User: The target is the purine-binding chemotaxis protein CheW from Halobacteroidaceae.

Target sequence: MGTMNQFIVFKLASEEFGVEINKVQEILKPQPVTKLPQAAGFIEGITNLRGDIITIIDLRKRLDFPLNDQGEDRILVVKINDIDVGFVVDDASEVIRIEEEQIAAPKKGIAGIKTEYLEGIAKLKERLIIILDLDKILSTEDQIKIEEIAENHQ

Starting minibinder: HLSKEERERLKLKKKLEDFVDSARISFILITDKHQYIMEKGDKKELKKLKKFLRKYAKHVKENKQKIIDLGEFPQSVIDFLQEAIDVYEEFLKQ

Here is the predicted structure of the unmutated complex.
């Protein structure tokens, strides 16, 4: 049970997304990654973050959003089932409070994203923020592969 | 025509500029997260935050020293990093 009313807002293409603040450990500017040629296309590689090997995943590729090489990318460092993962997004610079009453249950997928990846849709005065469940974006198979990558590159 | 030493200095400066930008955003994240944890009395989340902060605060201290040694950053940056360190160390005592 996390803090349900504070969210990190980030962007993929023209869409705004939110993730619970308790899921995010830190936000980084892009840094060099060690490429893994045989990994899935959405796995950018690995990086050493203060002694820990972190797998870097391009969330735009994972969710089939266009890549924007002209924006200021950010990396959201997230803990998923005791695994630290870095998600590359187009922008992430805002923390906002969203009350549970402002969050509606998703009826169908939004922006081509499967309903199972959504915690809800926040409707603010002039904004619509798609709240993601990052625990569900990576399948069990993906999480096993990511854990193996981290162990093999210690 | 930059020397090898000048190229390495510029690379370090850029790396430290990126660190400062990340540190400012992370300071907001960490302080808001701590406040919410304390309001809820969530001891499990406090323990997780403290585990992260033991490594992260050390990282901030190391980069603050590099920023001081380089001598190319405003005093306000150094002051911010010291404030962040003080706040994180206070969180670790709780």
């Amino acid at each position: 049970m996390g803090t349900m009313n504070q969210f990190i807002v980030f962007k993929l293409a023209s869409e705004e997304f939110g993730v619970e603040i308790n899921k995010v450990q830190e936000i980084l500017k892009p840094q060099p990654v060690t490429k893994l040629p045989q990994a899935a296309g959405f796995i950018e590689g690995i990086t050493n973050l203060r002694g820990d090997i972190i797998t870097i995943i391009d969330l735009r590729k994972r969710l089939d959003f266009p890549l924007n090489d002209q924006g200021e990318d950010r990396i959201l460092v997230v803990k998923i089932n005791d695994i630290d993962v870095g998600f590359v997004v187009d922008d992430a610079s805002e923390v906002i409070r969203i009350e549970e009453e402002q969050i509606a249950a998703p009826k169908k997928g939004i922006a081509g994203i499967k309903t199972e990846y959504l915690e809800g849709i926040a409707k603010l005065k002039e904004r619509l923020i798609i709240i993601l469940d990052l625990d569900k974006i990576l399948s069990t198979e993906d999480q096993i592969k990511i854990e193996e990558i981290a162990e093999n590159h210690q | 025509h930059l020397s090898k030493e000048e190229r390495e200095r510029l690379k370090l400066k850029k790396k430290l500029e990126d660190f400062v930008d990340s540190a400012r955003i992370s300071f907001i994240l960490i302080t808001d997260k701590h406040q919410y944890i304390m309001e809820k009395g969530d001891k499990k989340e406090l323990k997780k935050l403290k585990k992260f902060l033991r490594k992260y605060a050390k990282h901030v201290k190391e980069n603050k020293q590099k920023i001081i040694d380089l001598g190319e950053f405003p005093q306000s940056v150094i002051d911010f990093l010291q404030e962040a360190i003080d706040v994180y160390e206070e969180f670790l005592k709780q």

Reply: All structures and changes in binding discussed here come from prediction, not measurement.

User: What does Phe52Leu do in the binder's second helix?

Reply: This mutant is predicted to bind worse. Neither it nor the starting design can be placed reliably on the target, so contacts offer no explanation.

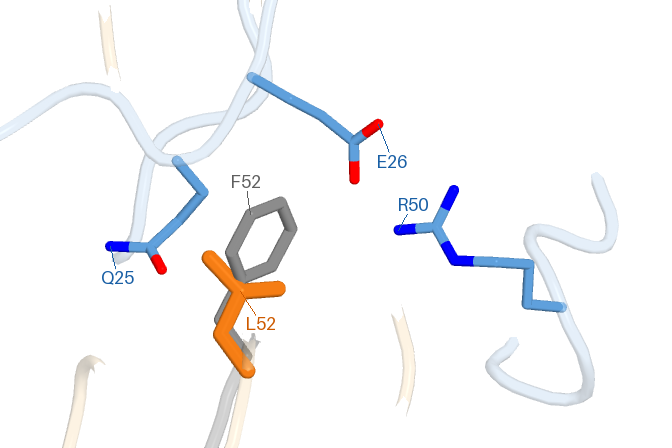
Phe52Leu near target Gln25, Glu26 and Arg50, with the old side chain gray, the new one orange and target residues blue. These views use one predicted model apiece and draw its polar contacts as dashes; a bond that most other predictions lack is treated as absent in the text.

User: And Phe52Arg?

Reply: It is expected to reduce affinity too. A flexible, charged side chain replaces the aromatic ring, but the placement is still too uncertain to interpret.

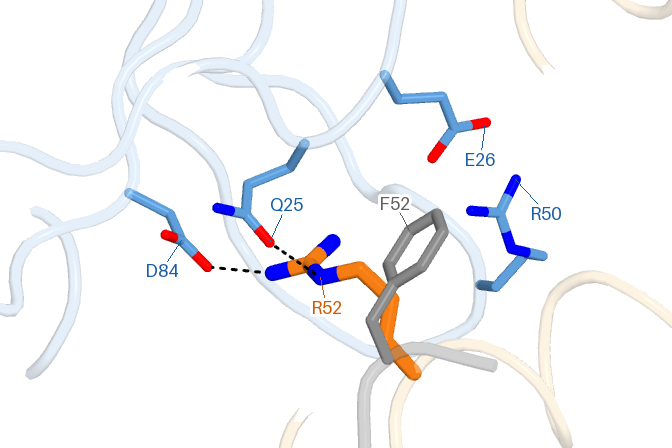
Phe52Arg with target Gln25, Glu26, Arg50 and Asp84.

User: What about Asp32Ser, in the first helix?

Reply: The mutant is predicted to bind better and becomes the working design. The binder now has a credible position, with Ser32 grazing target Gln6, Ile21 and Val95. A small, neutral residue probably suits this partly hydrophobic patch better than a carboxylate, which is costly to shield from water.

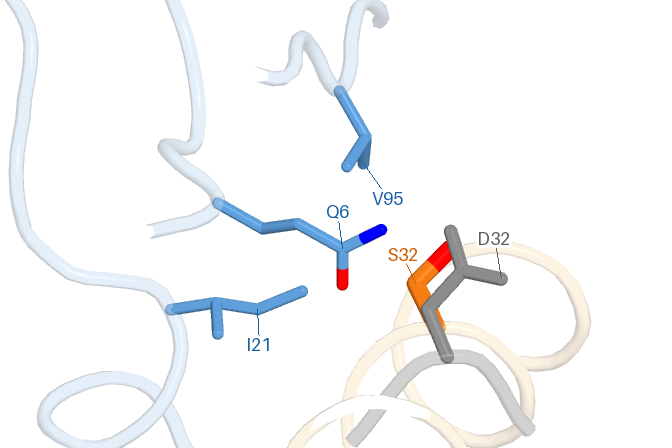
Asp32Ser with target Gln6, Ile21 and Val95.

User: How does Ile37Pro fare?

Reply: By the model, it is less likely to bind. Ile37 only brushes target Asn22, yet with proline the whole placement becomes doubtful. Proline cannot donate a backbone hydrogen bond and may distort the first helix.

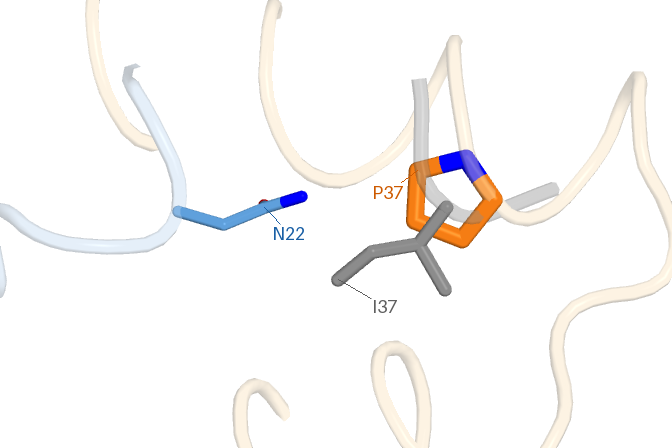
Ile37Pro with target Asn22.

User: What happens with Leu29Trp?

Reply: Binding is predicted to be far worse. Leu29, in the first helix, nestles against target Ile8, Ile21, Val24 and Glu26, whereas the mutant finds no dependable fit. Tryptophan is probably too bulky for this largely hydrophobic site.

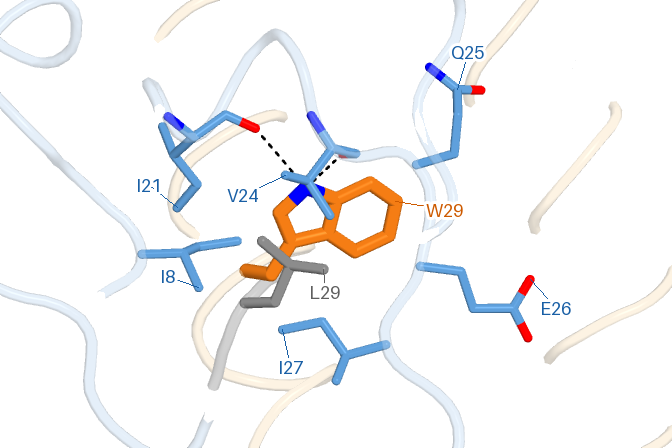
Leu29Trp with target Ile8, Ile21, Val24 and Glu26.

User: And Phe52Met?

Reply: It is expected to reduce affinity sharply. In the working design, Phe52 lies against target Gln25 and Glu26, and with methionine the binder's position is uncertain. A flat, rigid ring may cover this strand better than a flexible chain.

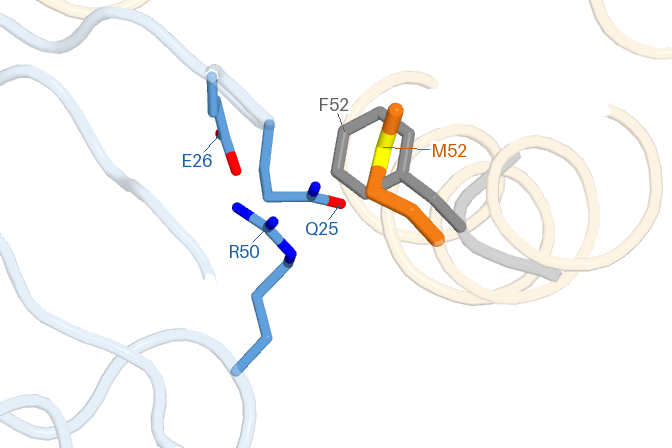
Phe52Met with target Gln25, Glu26 and Arg50.

User: What if Ile37Gln and His59Tyr are made together?

Reply: The pair is expected to enhance affinity, and both join the working design. Gln37 hydrogen-bonds to target Asn22, which isoleucine only brushed. Tyr59, in the second helix, rests against target Arg50 as histidine did. Binder Tyr36 gains packing with target Gln6 and Ile21, and binder Glu45 with Asn22, while binder Lys55 loses its salt bridge to target Asp52. Neither mutation can be credited alone.

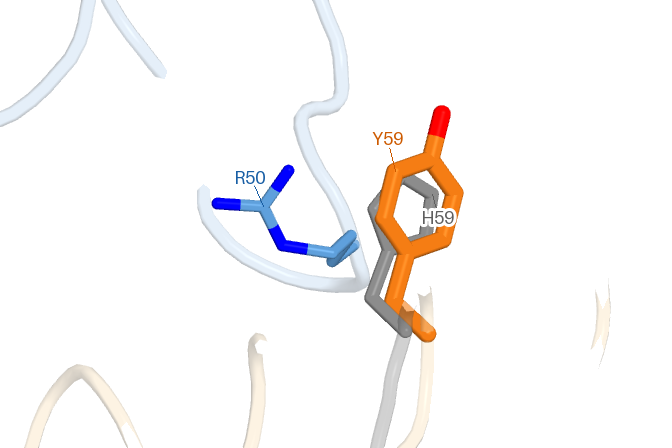
His59Tyr with target Arg50.

User: What does Ser26Val do in the first helix?

Reply: This mutant is predicted to bind worse. Ser26 hydrogen-bonds to the backbone of target Ile27, while valine makes only glancing contact with Glu26 and Ile27. Binder Leu29 also loses its packing with target Ile8, and binder Tyr36 with Gln6 and Ile21. The target's strand seems to need a polar partner here.

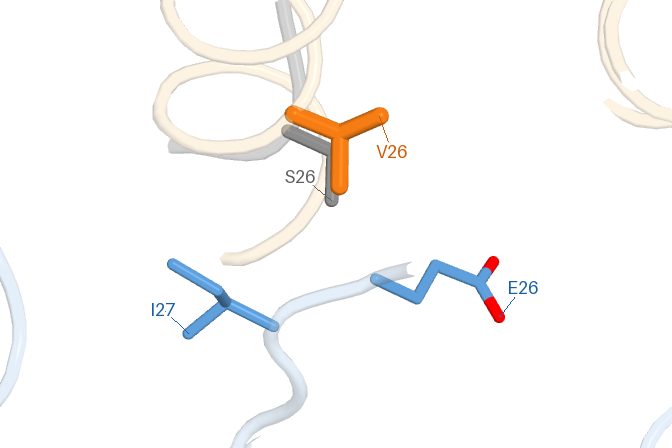
Ser26Val with target Glu26 and Ile27.

User: And its neighbor, with Ile25Ala?

Reply: The model makes this one more likely to bind, so it is the new working design. Ile25 packs against target Ile27 and Arg74, and alanine keeps only Ile27. Lost contact does not explain a gain, though alanine favors helices and might relieve crowding.

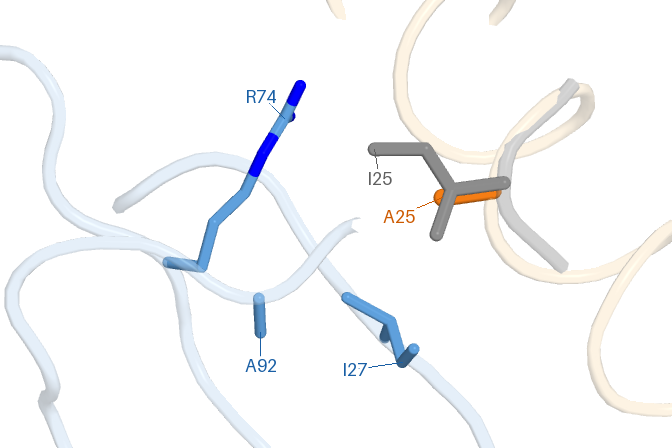
Ile25Ala with target Ile27, Arg74 and Ala92.

User: What about Gln37Ile together with Phe52Arg?

Reply: Together they are expected to reduce affinity. Ile37 gives up the hydrogen bond to target Asn22. Arg52 loses phenylalanine's packing with target Glu26, but still lies against Gln25, hydrogen-bonds to it and forms a salt bridge with Asp84. Binder Tyr56 also gains contact with Glu26. The new interactions apparently fail to offset the losses, and the two mutations' effects cannot be separated.

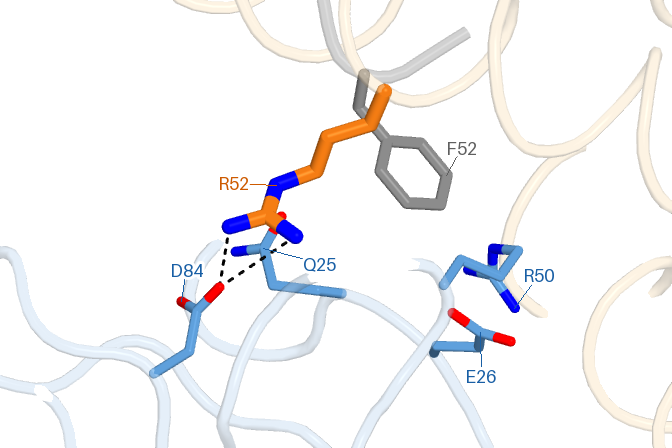
Phe52Arg with target Gln25, Glu26, Arg50 and Asp84.

User: How does Ser32Asn compare?

Reply: Predicted binding is about the same, so serine stays. In place of serine's light contacts, asparagine hydrogen-bonds to target Gln6 and packs against Val95. Since both neutral residues fare alike, the original aspartate's drawback is probably its charge rather than its size.

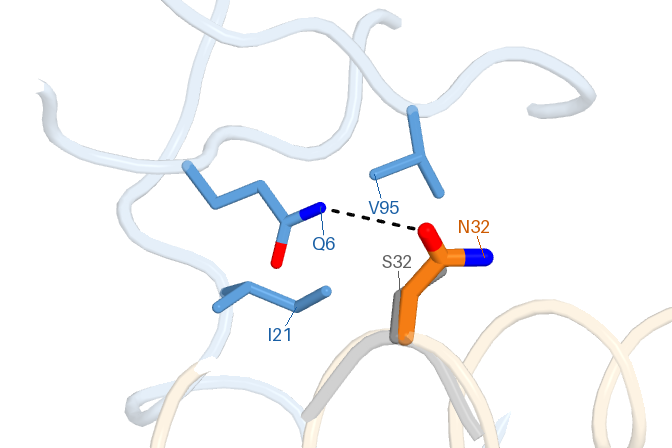
Ser32Asn with target Gln6, Ile21 and Val95.

User: And Tyr56Asn, in the second helix?

Reply: It is much less likely to bind, by the model. Tyr56 lies against target Arg50, while the shorter asparagine hardly reaches Glu26 or Arg50. Aromatic rings pair well with arginine's flat, charged end, which may be what is lost.

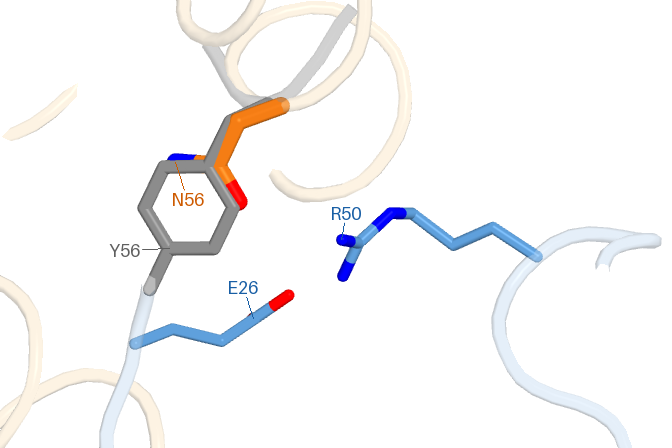
Tyr56Asn with target Glu26 and Arg50.

User: What does Ser22Lys do in the first helix?

Reply: A large drop in affinity is expected. Ser22 sits against target Leu28 and hydrogen-bonds to the backbone of Lys29, but the mutant cannot be placed with any certainty. Lysine may be too long for this close approach, and it could repel target Lys29.

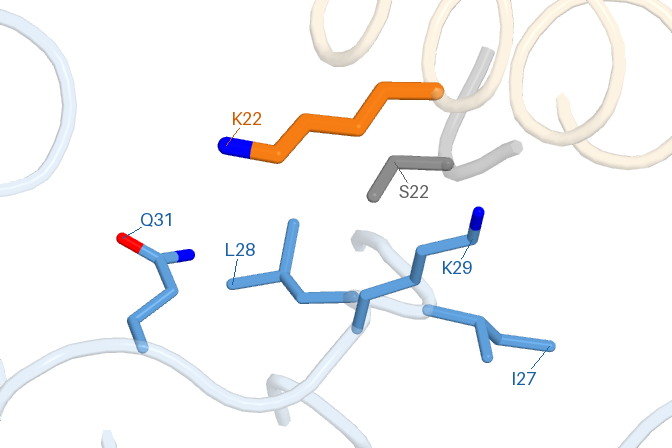
Ser22Lys with target Ile27, Leu28, Lys29 and Gln31.

User: What about Tyr36His, further along that helix?

Reply: Little change in affinity is predicted, and tyrosine is kept. Histidine retains the packing with target Asn5, Gln6 and Ile21, but loses the hydrogen bond to Asn5 and the contact with Asn22. Binder Phe52 also slips off target Gln25. Packing by a ring may matter more here than the hydrogen bond.

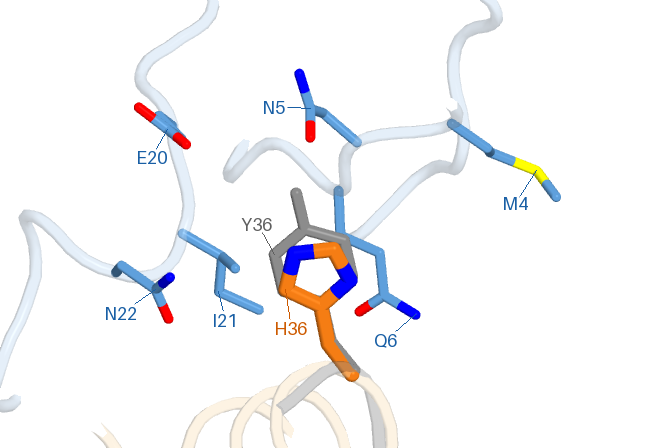
Tyr36His with target Asn5, Gln6, Ile21 and Asn22.

User: And Ser26Asn?

Reply: This mutant is predicted to bind better and becomes the working design. Asparagine preserves the hydrogen bond to the backbone of target Ile27 and adds packing against Glu26 and Ile27. Taken with valine's result, this suggests that extra bulk helps when the hydrogen bond survives.

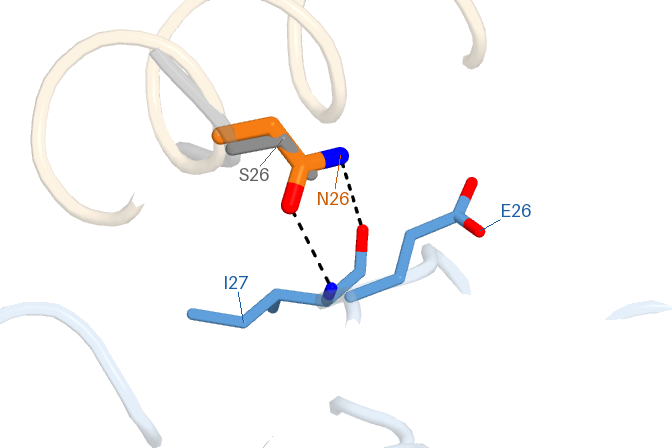
Ser26Asn with target Glu26 and Ile27.

User: Which design is best overall?

Reply: It is the one carrying Ile25Ala, Ser26Asn, Asp32Ser, Ile37Gln and His59Tyr. It is predicted to bind far better than the start, and its modelled interface is well defined.

Final sequence: HLSKEERERLKLKKKLEDFVDSARANFILITSKHQYQMEKGDKKELKKLKKFLRKYAKYVKENKQKIIDLGEFPQSVIDFLQEAIDVYEEFLKQ

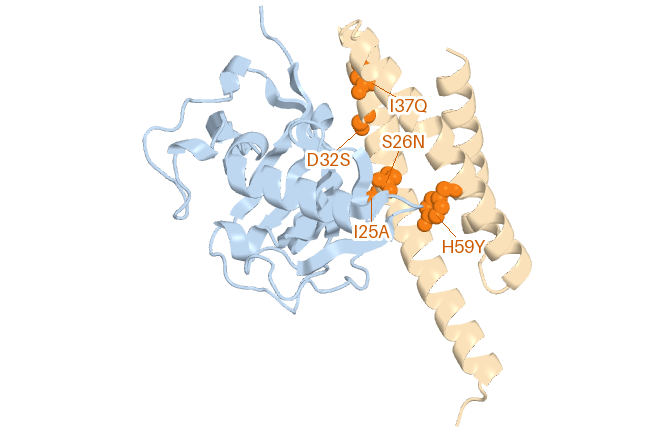
The final complex, with the target pale blue, the binder pale orange and side chains that differ from the start as orange spheres.

User: So what does this target want from a binder?

Reply: The predictions favor a first helix that combines hydrophobic packing with hydrogen bonds to the target's backbone. Binder Leu29 fits against target Ile8, Ile21 and Val24, while binder Ser22 and Asn26 bond to the backbone of Lys29 and Ile27. Alanine is preferred to isoleucine at binder position 25, serine or asparagine suits 32, and tyrosine or histidine serves at 36. Gln37 offers a hydrogen bond to target Asn22, though its benefit is not isolated. Binder Asp21 and Glu39 form salt bridges with target Arg74 and Arg97, but remain untested.

On the second helix, the predictions favor aromatic rings: Phe52 over target Gln25 and Glu26, and tyrosine at 56. Tyr59 rests against target Arg50, but is only tested alongside Gln37.

In the binder, they argue against lysine at 22, a side chain that cannot hydrogen-bond at 26, tryptophan's bulk at 29, negative charge at 32, proline at 37, and giving up the ring at 52 or 56.